# Antibody Fv variants against a bacterial Nudix hydrolase domain-containing protein

The target was a bacterial Nudix hydrolase domain-containing protein.

Target sequence: MRCLFTMDTKDYPKDGKRIVRPSTRSIIIKENRLALVYSQKYHYYKFPGGGIEAQEDPKSALIRETLEETGLAVIPTSIREYGYVHRIQKGEPEGIFIQDNYYYFCETRQGVGGTHLDDYEEAEGFTLAFVTSEEALQENQLKDHASADPLMIQRESRVMNLLVAEGYLDKKR

Starting Fv, with heavy and light chains each numbered sequentially: VH: EVQLVESGGGLIQPGGSLRLSCAASGLTVSKNLMSWVRQAPGKGLEWVSVISRRGKIYYADSVKGRFTISRDNSKNTLYLQMNSLRAEDTAVYYCARFFLGYPSWGQGTLVTVSS VL: DIQMTQSPSSLSASVGDRVTITCQASQDIYLFLNWYQQKPGKAPKLLIYDEDILQTGVPSRFSGSGSGTDFTFTISSLQPEDIATYYCQQNYNNTDTFGQGTRLEIK

Computed backbone of the complex, before any changes:
């Protein structure tokens, strides 16, 4: 899987304890619109997805997290690699936080099932939305995201821009 | 494609007022983060103000309390009302849409504040 | 309001030289830093966004680096067409402030 880009803040000691949290993200395109998760509290869009659990393969994590966050059932045979983003920053409360986000194109079954949001996601009012890349990018550029992770929002926006630049989406439609 | 056309610049005395307009085509002003940026003759770029699609408004400290950004969605037009103008407000004023990796700029309109 | 301080304010260099411009933010802006080129009578042109991402169509001799408060813009081998004024811009918050600019001339 190719590296799309790296986000390295260089704000950590080189010999710090490493906290590694690999994640998967689903790219679902329907009629030039992305299926994204919208935070009603913090006003940003992100790709559906989340952390890969211990002993879980990335495609199983993709299917599970997409269903949990959006109610969309991924068709497993439709999953195709796109690329990953390498993120390195200062850990909280200390050390080095490392997160690779693996992005996959996928298709979904018809219909939307129930979600299973954790407390954080429920509090933010995560909802499924089908939006153009322009709509999502315009919302993400508003810097009123409060305590939401600004580097996560920057990452998601960069991936959306790459999809447009590579011809998978048209910004205007 | 996207076209931003500024108008309303001119010569004004200190203490005076002007209203700048930015007519947009190829984008919908009410659905975009729209900005004003100015450049004094021979000087650098200075961000002035922004209005978001949800109507959140921010100003540079140098103009806060004197300038008002607004829009008219029926005319697809962005405005900058400039009051209590000072000599240091003399600049070319650009209308801009900062869109991640794809900014659009107008041609600019000159405002001269002089006795 | 985040203040952006560019250095130097002007410089002269020969064709083929490596040129470096620095930009310092008054607070941590992580990776939210853009670089623009402006030629006389023209609107600014985005060269680099989000610290080190080269805009489509921009020659590979241009690059960006840094994070936090300290950022660097580099032209690896100066060309005659690179005569311009260069600006950094932060977009970390809603006050998209610019540096004061660096005027680049050919010797």
């Amino acid at each position: 899987m190719r590296c799309l880009f790296t986000m390295d803040t260089k704000d950590y000691p080189k010999d710090g304890k490493r906290i590694v949290r690999p994640s998967t993200r689903s790219i679902i395109i329907k009629e030039n619109r992305l299926a994204l998760v919208y935070s009603q509290k913090y006003h940003y869009y992100k790709f559906p997805g989340g952390g890969i659990e211990a002993q879980e393969d990335p495609k199983s994590a993709l299917i599970r997290e997409t269903l949990e966050e959006t109610g969309l059932a991924v068709i497993p045979t439709s999953i195709r690699e796109y690329g990953y983003v390498h993120r390195i920053q200062k850990g909280e409360p200390e050390g080095i936080f490392i997160q690779d986000n693996y992005y996959y194109f996928c298709e979904t079954r018809q219909g939307v099932g129930g979600t299973h949001l954790d407390d954080y996601e429920e509090a933010e009012g995560f909802t499924l939305a089908f939006v153009t890349s322009e709509e999502a990018l315009q919302e993400n550029q508003l810097k009123d995201h409060a305590s939401a992770d600004p580097l996560m929002i920057q990452r998601e926006s960069r991936v959306m821009n790459l999809l447009v630049a590579e011809g998978y989406l048209d910004k205007k439609r | 494609e996207v076209q931003l056309v500024e108008s309303g610049g001119g010569l004004i005395q200190p203490g005076g007022s002007l209203r700048l307009s930015c007519a947009a085509s190829g984008l919908t002003v009410s659905k975009n983060l729209m900005s004003w940026v100015r450049q004094a003759p021979g000087k650098g770029l200075e961000w002035v103000s922004v209005i978001s699609r949800r109507g959140k408004i921010y100003y540079a400290d140098s103009v806060k309390g004197r300038f008002t950004i607004s829009r008219d969605n029926s005319k697809n037009t962005l405005y900058l009302q400039m009051n209590s103008l000072r000599a240091e407000d003399t600049a070319v004023y650009y209308c801009a849409r900062f869109f991640l990796g794809y900014p659009s700029w107008g041609q600019g309109t000159l405002v001269t504040v002089s006795s | 309001d985040i203040q952006m301080t560019q250095s130097p304010s002007s410089l002269s260099a020969s064709v083929g030289d490596r040129v470096t411009i620095t930009c310092q933010a008054s607070q941590d802006i992580y990776l939210f830093l853009n670089w623009y080129q402006q030629k006389p009578g023209k609107a600014p042109k985005l060269l680099i966004y989000d610290e080190d991402i080269l805009q489509t169509g921009v020659p590979s001799r241009f690059s960006g680096s840094g994070s936090g408060t300290d950022f660097t813009f580099t032209i690896s081998s100066l060309q005659p067409e690179d005569i311009a004024t260069y600006y950094c811009q932060q977009n970390y918050n809603n006050t998209d402030t610019f540096g004061q600019g660096t005027r680049l001339e050919i010797k």

All structures and binding outcomes below were computed, and none was measured.

## Light Asn93 to Asp

Swapping light Asn93 to Asp gave stronger predicted binding than the starting design. Both side chains, in CDR-L3, only grazed target Lys143, so the contacts did not explain the gain, although longer-range attraction to the lysine was plausible. This mutant became the parent, the best design so far and the base for further swaps.

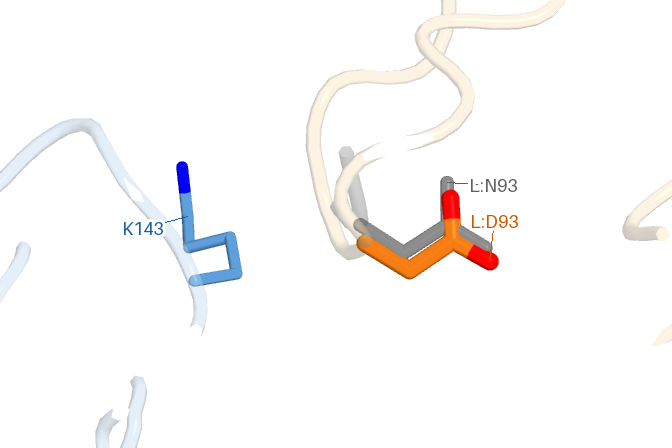
Light Asn93 to Asp, with the old side chain in gray, the new one in orange and target Lys143 in blue. Dashes in these pictures mark polar contacts in a single prediction; the text counts only contacts that most of the models share.

## Heavy Lys56 to Ile and heavy Phe99 to Leu

Changing heavy Lys56 to Ile and heavy Phe99 to Leu brought a large improvement in modelled binding. In CDR-H2, Ile56 lay against target Leu142 as the lysine had, offering a more hydrophobic partner. In CDR-H3, the smaller Leu99 retained contact with target Leu137, Gln138 and Lys171 but not Glu134. Either swap could have driven the gain, and both were carried forward.

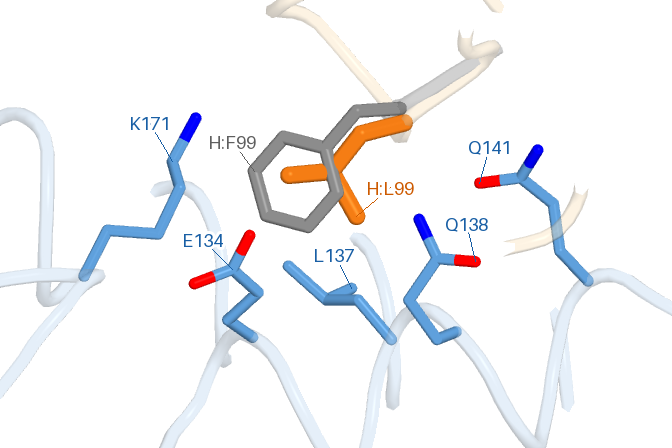
Heavy Phe99 to Leu, with target Glu134, Leu137, Gln138, Gln141 and Lys171.

## Heavy Arg54 to Asn and light Asn94 to Gln

With heavy Arg54 to Asn and light Asn94 to Gln, predicted binding deteriorated sharply. Arg54 in CDR-H2 had rested against target His43 and formed salt bridges with Glu139 and Asp144, whereas the short, neutral asparagine only brushed the surface. Light Gln94 preserved the hydrogen bond to the target Lys143 backbone, making the lost arginine the likelier cause. The parent was retained.

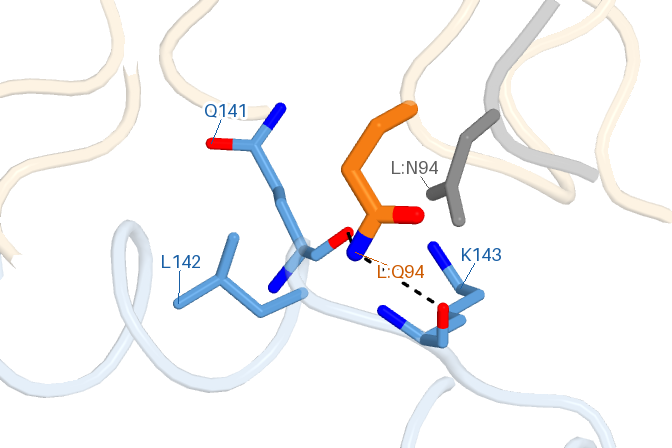
Light Asn94 to Gln, with target Gln141, Leu142 and Lys143.

## Heavy Leu99 to Thr and light Asp50 to Ala

Heavy Leu99 to Thr with light Asp50 to Ala weakened computed binding. Heavy Thr99 gained hydrogen bonds to target Gln138 and Gln141 but lost touch with Lys171. In CDR-L2, Ala50 gave up the aspartate's hydrogen bond to target Gln154 and its salt bridge with Arg158. The new bonds apparently did not offset these losses, and neither swap was kept.

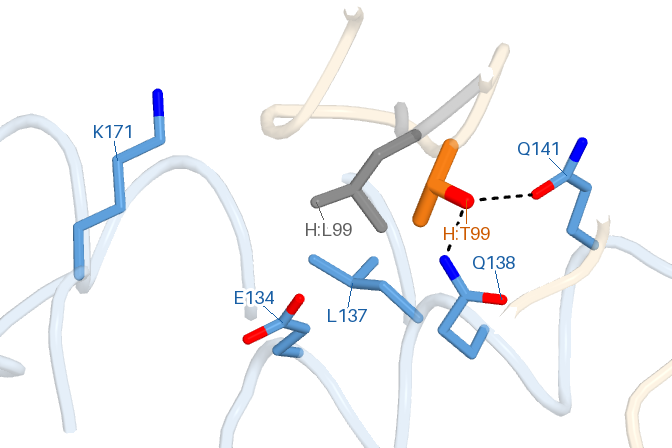
Heavy Leu99 to Thr, with target Leu137, Gln138, Gln141 and Lys171.

## Heavy Phe98 to Ser and light Tyr30 to Leu

After heavy Phe98 to Ser and light Tyr30 to Leu, modelled binding improved over the parent. Ser98 in CDR-H3 lost a backbone hydrogen bond to target Gln141, while Leu30 in CDR-L1 maintained the tyrosine's hydrophobic contact with target Leu151. These contacts offered no clear reason for the gain. Both swaps entered the parent.

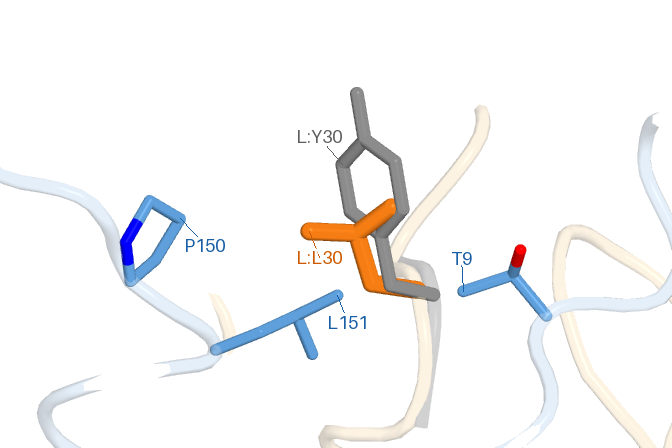
Light Tyr30 to Leu, with target Thr9, Pro150 and Leu151.

## Heavy Leu100 to Asn and light Asn91 to Tyr

The mutant combining heavy Leu100 to Asn and light Asn91 to Tyr was predicted to bind worse than the parent. Asn100 in CDR-H3 added a hydrogen bond to target Asn161, and Tyr91 in CDR-L3 added one to target Gln154. Heavy Leu99 traded its packing against target Gln141 for a backbone hydrogen bond. Burying polar groups or accommodating the ring may have cost more than the bonds returned. The swaps were dropped.

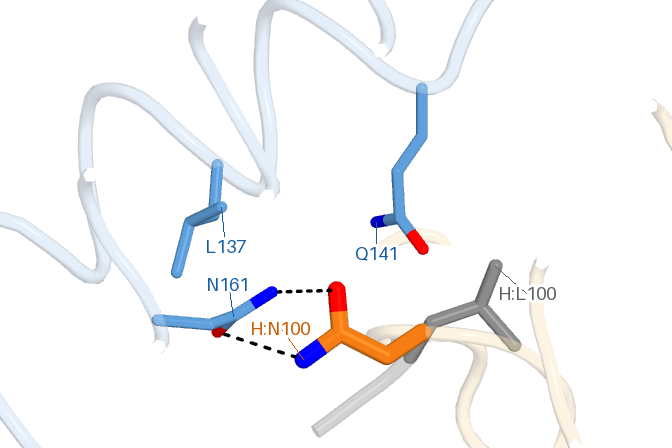
Heavy Leu100 to Asn, with target Leu137, Gln141 and Asn161.

## Heavy Leu100 to Tyr and heavy Tyr102 to Gln

With heavy Leu100 to Tyr and heavy Tyr102 to Gln, computed binding was on par with the parent. The Tyr100 ring in CDR-H3 spread across target Leu137, Gln141, Ser157, Arg158 and Asn161. Heavy Gln102 hydrogen-bonded to target Asn161 and Lys171, where the tyrosine had made no lasting contact. The broader footprint brought no evident benefit, and the parent stood.

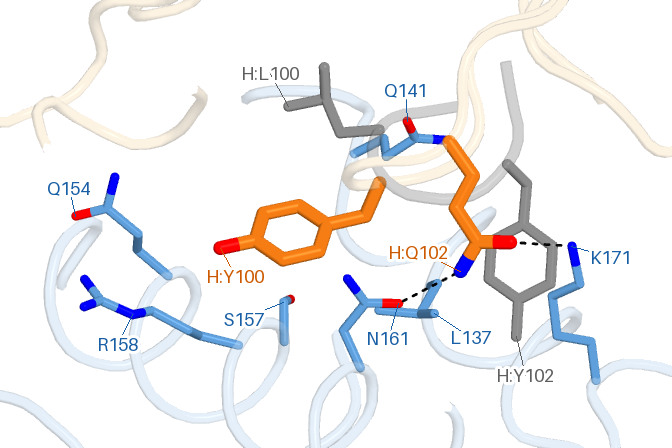
Heavy Leu100 to Tyr and Tyr102 to Gln, with target Leu137, Gln141, Ser157, Arg158, Asn161 and Lys171.

## Heavy Leu27 to Tyr and heavy Arg53 to Lys

Introducing heavy Leu27 to Tyr and heavy Arg53 to Lys produced essentially no change in predicted binding. Position 27 in CDR-H1 had no stable target partner with either residue. Lys53 in CDR-H2 exchanged the arginine's contact with target Gln138 for a salt bridge with Glu139, possibly an even trade. Neither swap was adopted.

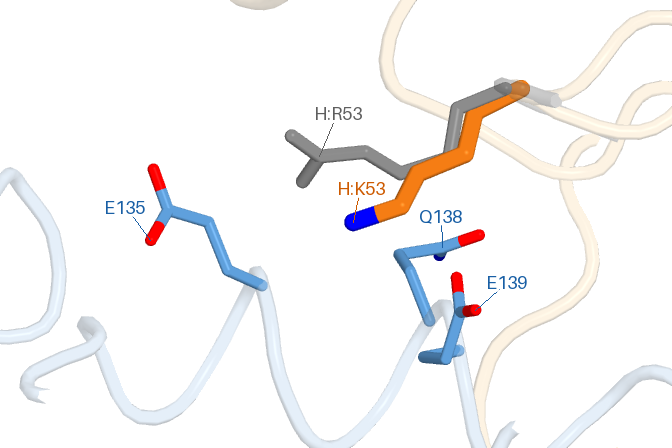
Heavy Arg53 to Lys, with target Glu135, Gln138 and Glu139.

## Heavy Arg54 to Val and light Phe32 to Glu

For heavy Arg54 to Val with light Phe32 to Glu, modelled binding fell steeply. Heavy Val54 lost all of the arginine's contacts, including the salt bridges. In CDR-L1, Glu32 formed a salt bridge with target Lys143 but gave up the ring's packing against Pro150 and Gln154. The result again suggested a need for heavy Arg54, although the lost ring may also have mattered. The mutant was discarded.

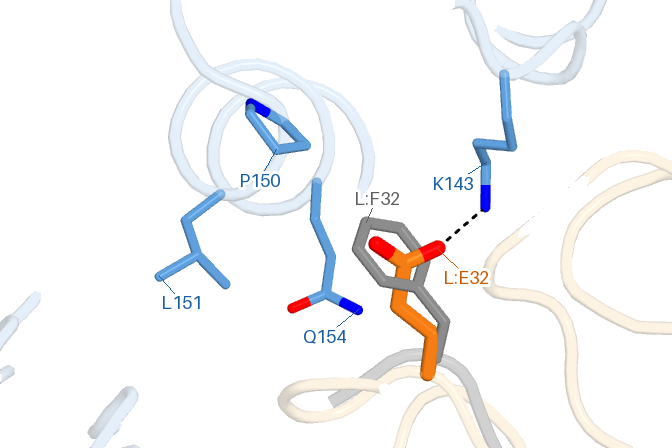
Light Phe32 to Glu, with target Lys143, Pro150, Leu151 and Gln154.

## Heavy Gly26 to Asp and light Asn94 to Asp

Heavy Gly26 to Asp with light Asn94 to Asp left predicted binding about the same. Position 26 in CDR-H1 did not engage the target before or after. Light Asp94 reproduced the asparagine's contacts with target Leu142 and Lys143, and its charge yielded no salt bridge with the lysine. The parent was kept.

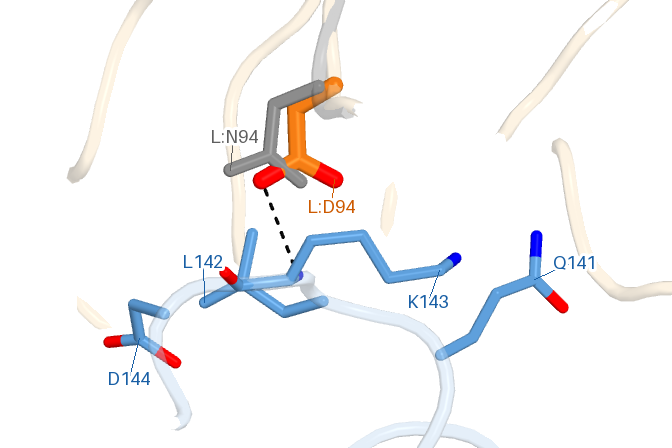
Light Asn94 to Asp, with target Gln141, Leu142, Lys143 and Asp144.

## Heavy Gly26 to Ala

With heavy Gly26 to Ala alone, computed binding held steady. Like the glycine, the alanine made no persistent target contact. Elsewhere, the salt bridge with target Arg158 shifted from light Asp52 to light Asp50. The swap was not carried forward.

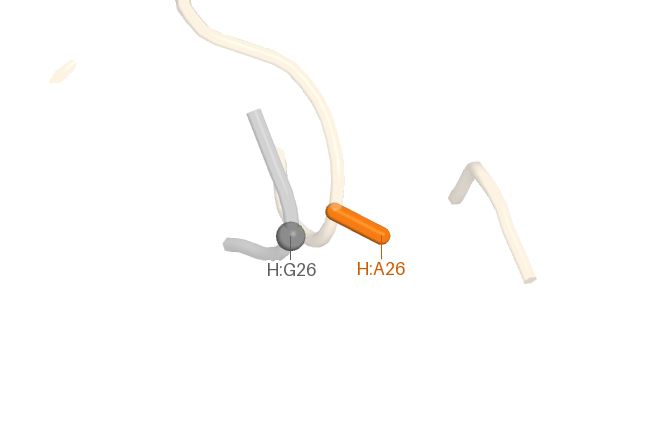
Heavy Gly26 to Ala, with no target residue near enough to be drawn.

## Heavy Ser98 to Thr and light Ile53 to Val

The mutant with heavy Ser98 to Thr and light Ile53 to Val was predicted to bind better than the parent. Heavy Thr98 made a backbone hydrogen bond to target Gln141, which the serine had only skimmed, perhaps because the branched side chain steadied the loop. The shorter Val53 in CDR-L2 stayed against target Arg158. The effects were not separated, and both swaps joined the parent.

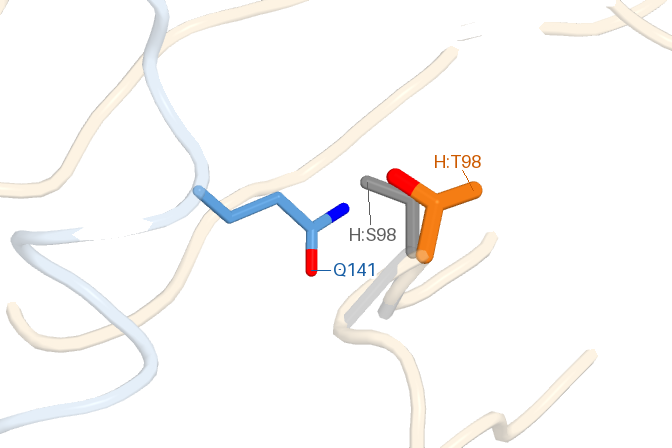
Heavy Ser98 to Thr, with target Gln141.

## Heavy Leu99 to Phe and light Val53 to Ile

Returning heavy Leu99 to Phe and light Val53 to Ile made modelled binding far weaker than the parent's. Heavy Phe99 reached target Glu134 but left Gln141, and nearby heavy Gly101 and Tyr102 lost hydrogen bonds to target Lys171 and Ser133, respectively. Light Ile53 touched target Arg158 as the valine had. The bulky ring probably displaced CDR-H3, consistent with the earlier gain that accompanied leucine, although neither comparison isolated it. Both reversions were rejected.

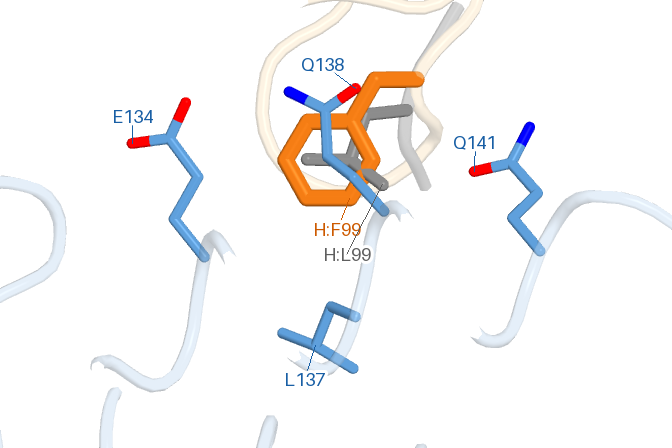
Heavy Leu99 to Phe, with target Glu134, Leu137, Gln138 and Gln141.

## Heavy Arg53 to Tyr and light Asn91 to Gln

Changing heavy Arg53 to Tyr and light Asn91 to Gln made no appreciable difference to predicted binding. Heavy Arg53 had no consistent contact in this parent, whereas the tyrosine lay against target Gln138 and hydrogen-bonded to Glu139. Light Gln91 kept the backbone hydrogen bond to target Lys143 but lost the side-chain one. The effects may have cancelled, and the parent remained.

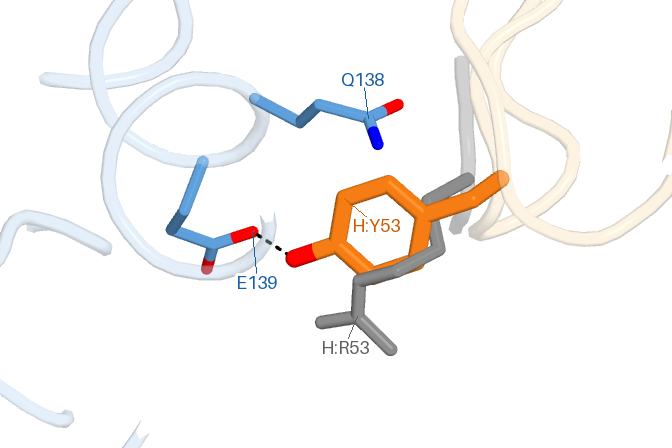
Heavy Arg53 to Tyr, with target Gln138 and Glu139.

## Final design and target preferences

The best design carried heavy Lys56 to Ile, Phe98 to Thr and Phe99 to Leu, together with light Tyr30 to Leu, Ile53 to Val and Asn93 to Asp. Its predicted binding was far stronger than that of the starting Fv.

Final sequence: VH: EVQLVESGGGLIQPGGSLRLSCAASGLTVSKNLMSWVRQAPGKGLEWVSVISRRGIIYYADSVKGRFTISRDNSKNTLYLQMNSLRAEDTAVYYCARTLLGYPSWGQGTLVTVSS VL: DIQMTQSPSSLSASVGDRVTITCQASQDILLFLNWYQQKPGKAPKLLIYDEDVLQTGVPSRFSGSGSGTDFTFTISSLQPEDIATYYCQQNYDNTDTFGQGTRLEIK

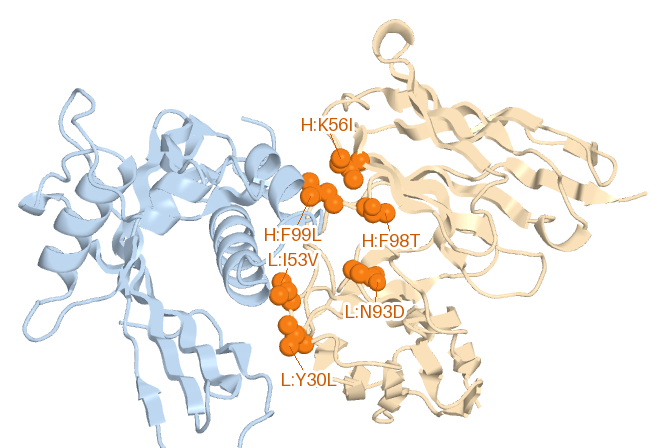
The final complex, with the target in pale blue, the binder in pale orange and side chains that differ from the start as orange spheres.

On the heavy chain, the predictions favored arginine at 54 facing target Glu139 and Asp144, and leucine at 99 against target Leu137, Gln138 and Gln141. Hydrophobic Ile56 beside target Leu142 and compact Thr98 beside target Gln141 also accompanied gains.

On the light chain, they favored an aromatic ring at 32 over target Pro150 and Gln154, an acid at 50 near target Gln154 and Arg158, aliphatic residues at 30 and 53, and aspartate at 93. Only that last preference was isolated, and the others on both chains were inferred from paired swaps.

The predictions argued against short neutral residues at heavy 54, phenylalanine at heavy 99, and removing the light-chain ring at 32 or acid at 50. Swaps at heavy 26, 27 and 53 offered little, and extra hydrogen bonds or a wider footprint around heavy 100 did not translate into stronger predicted binding.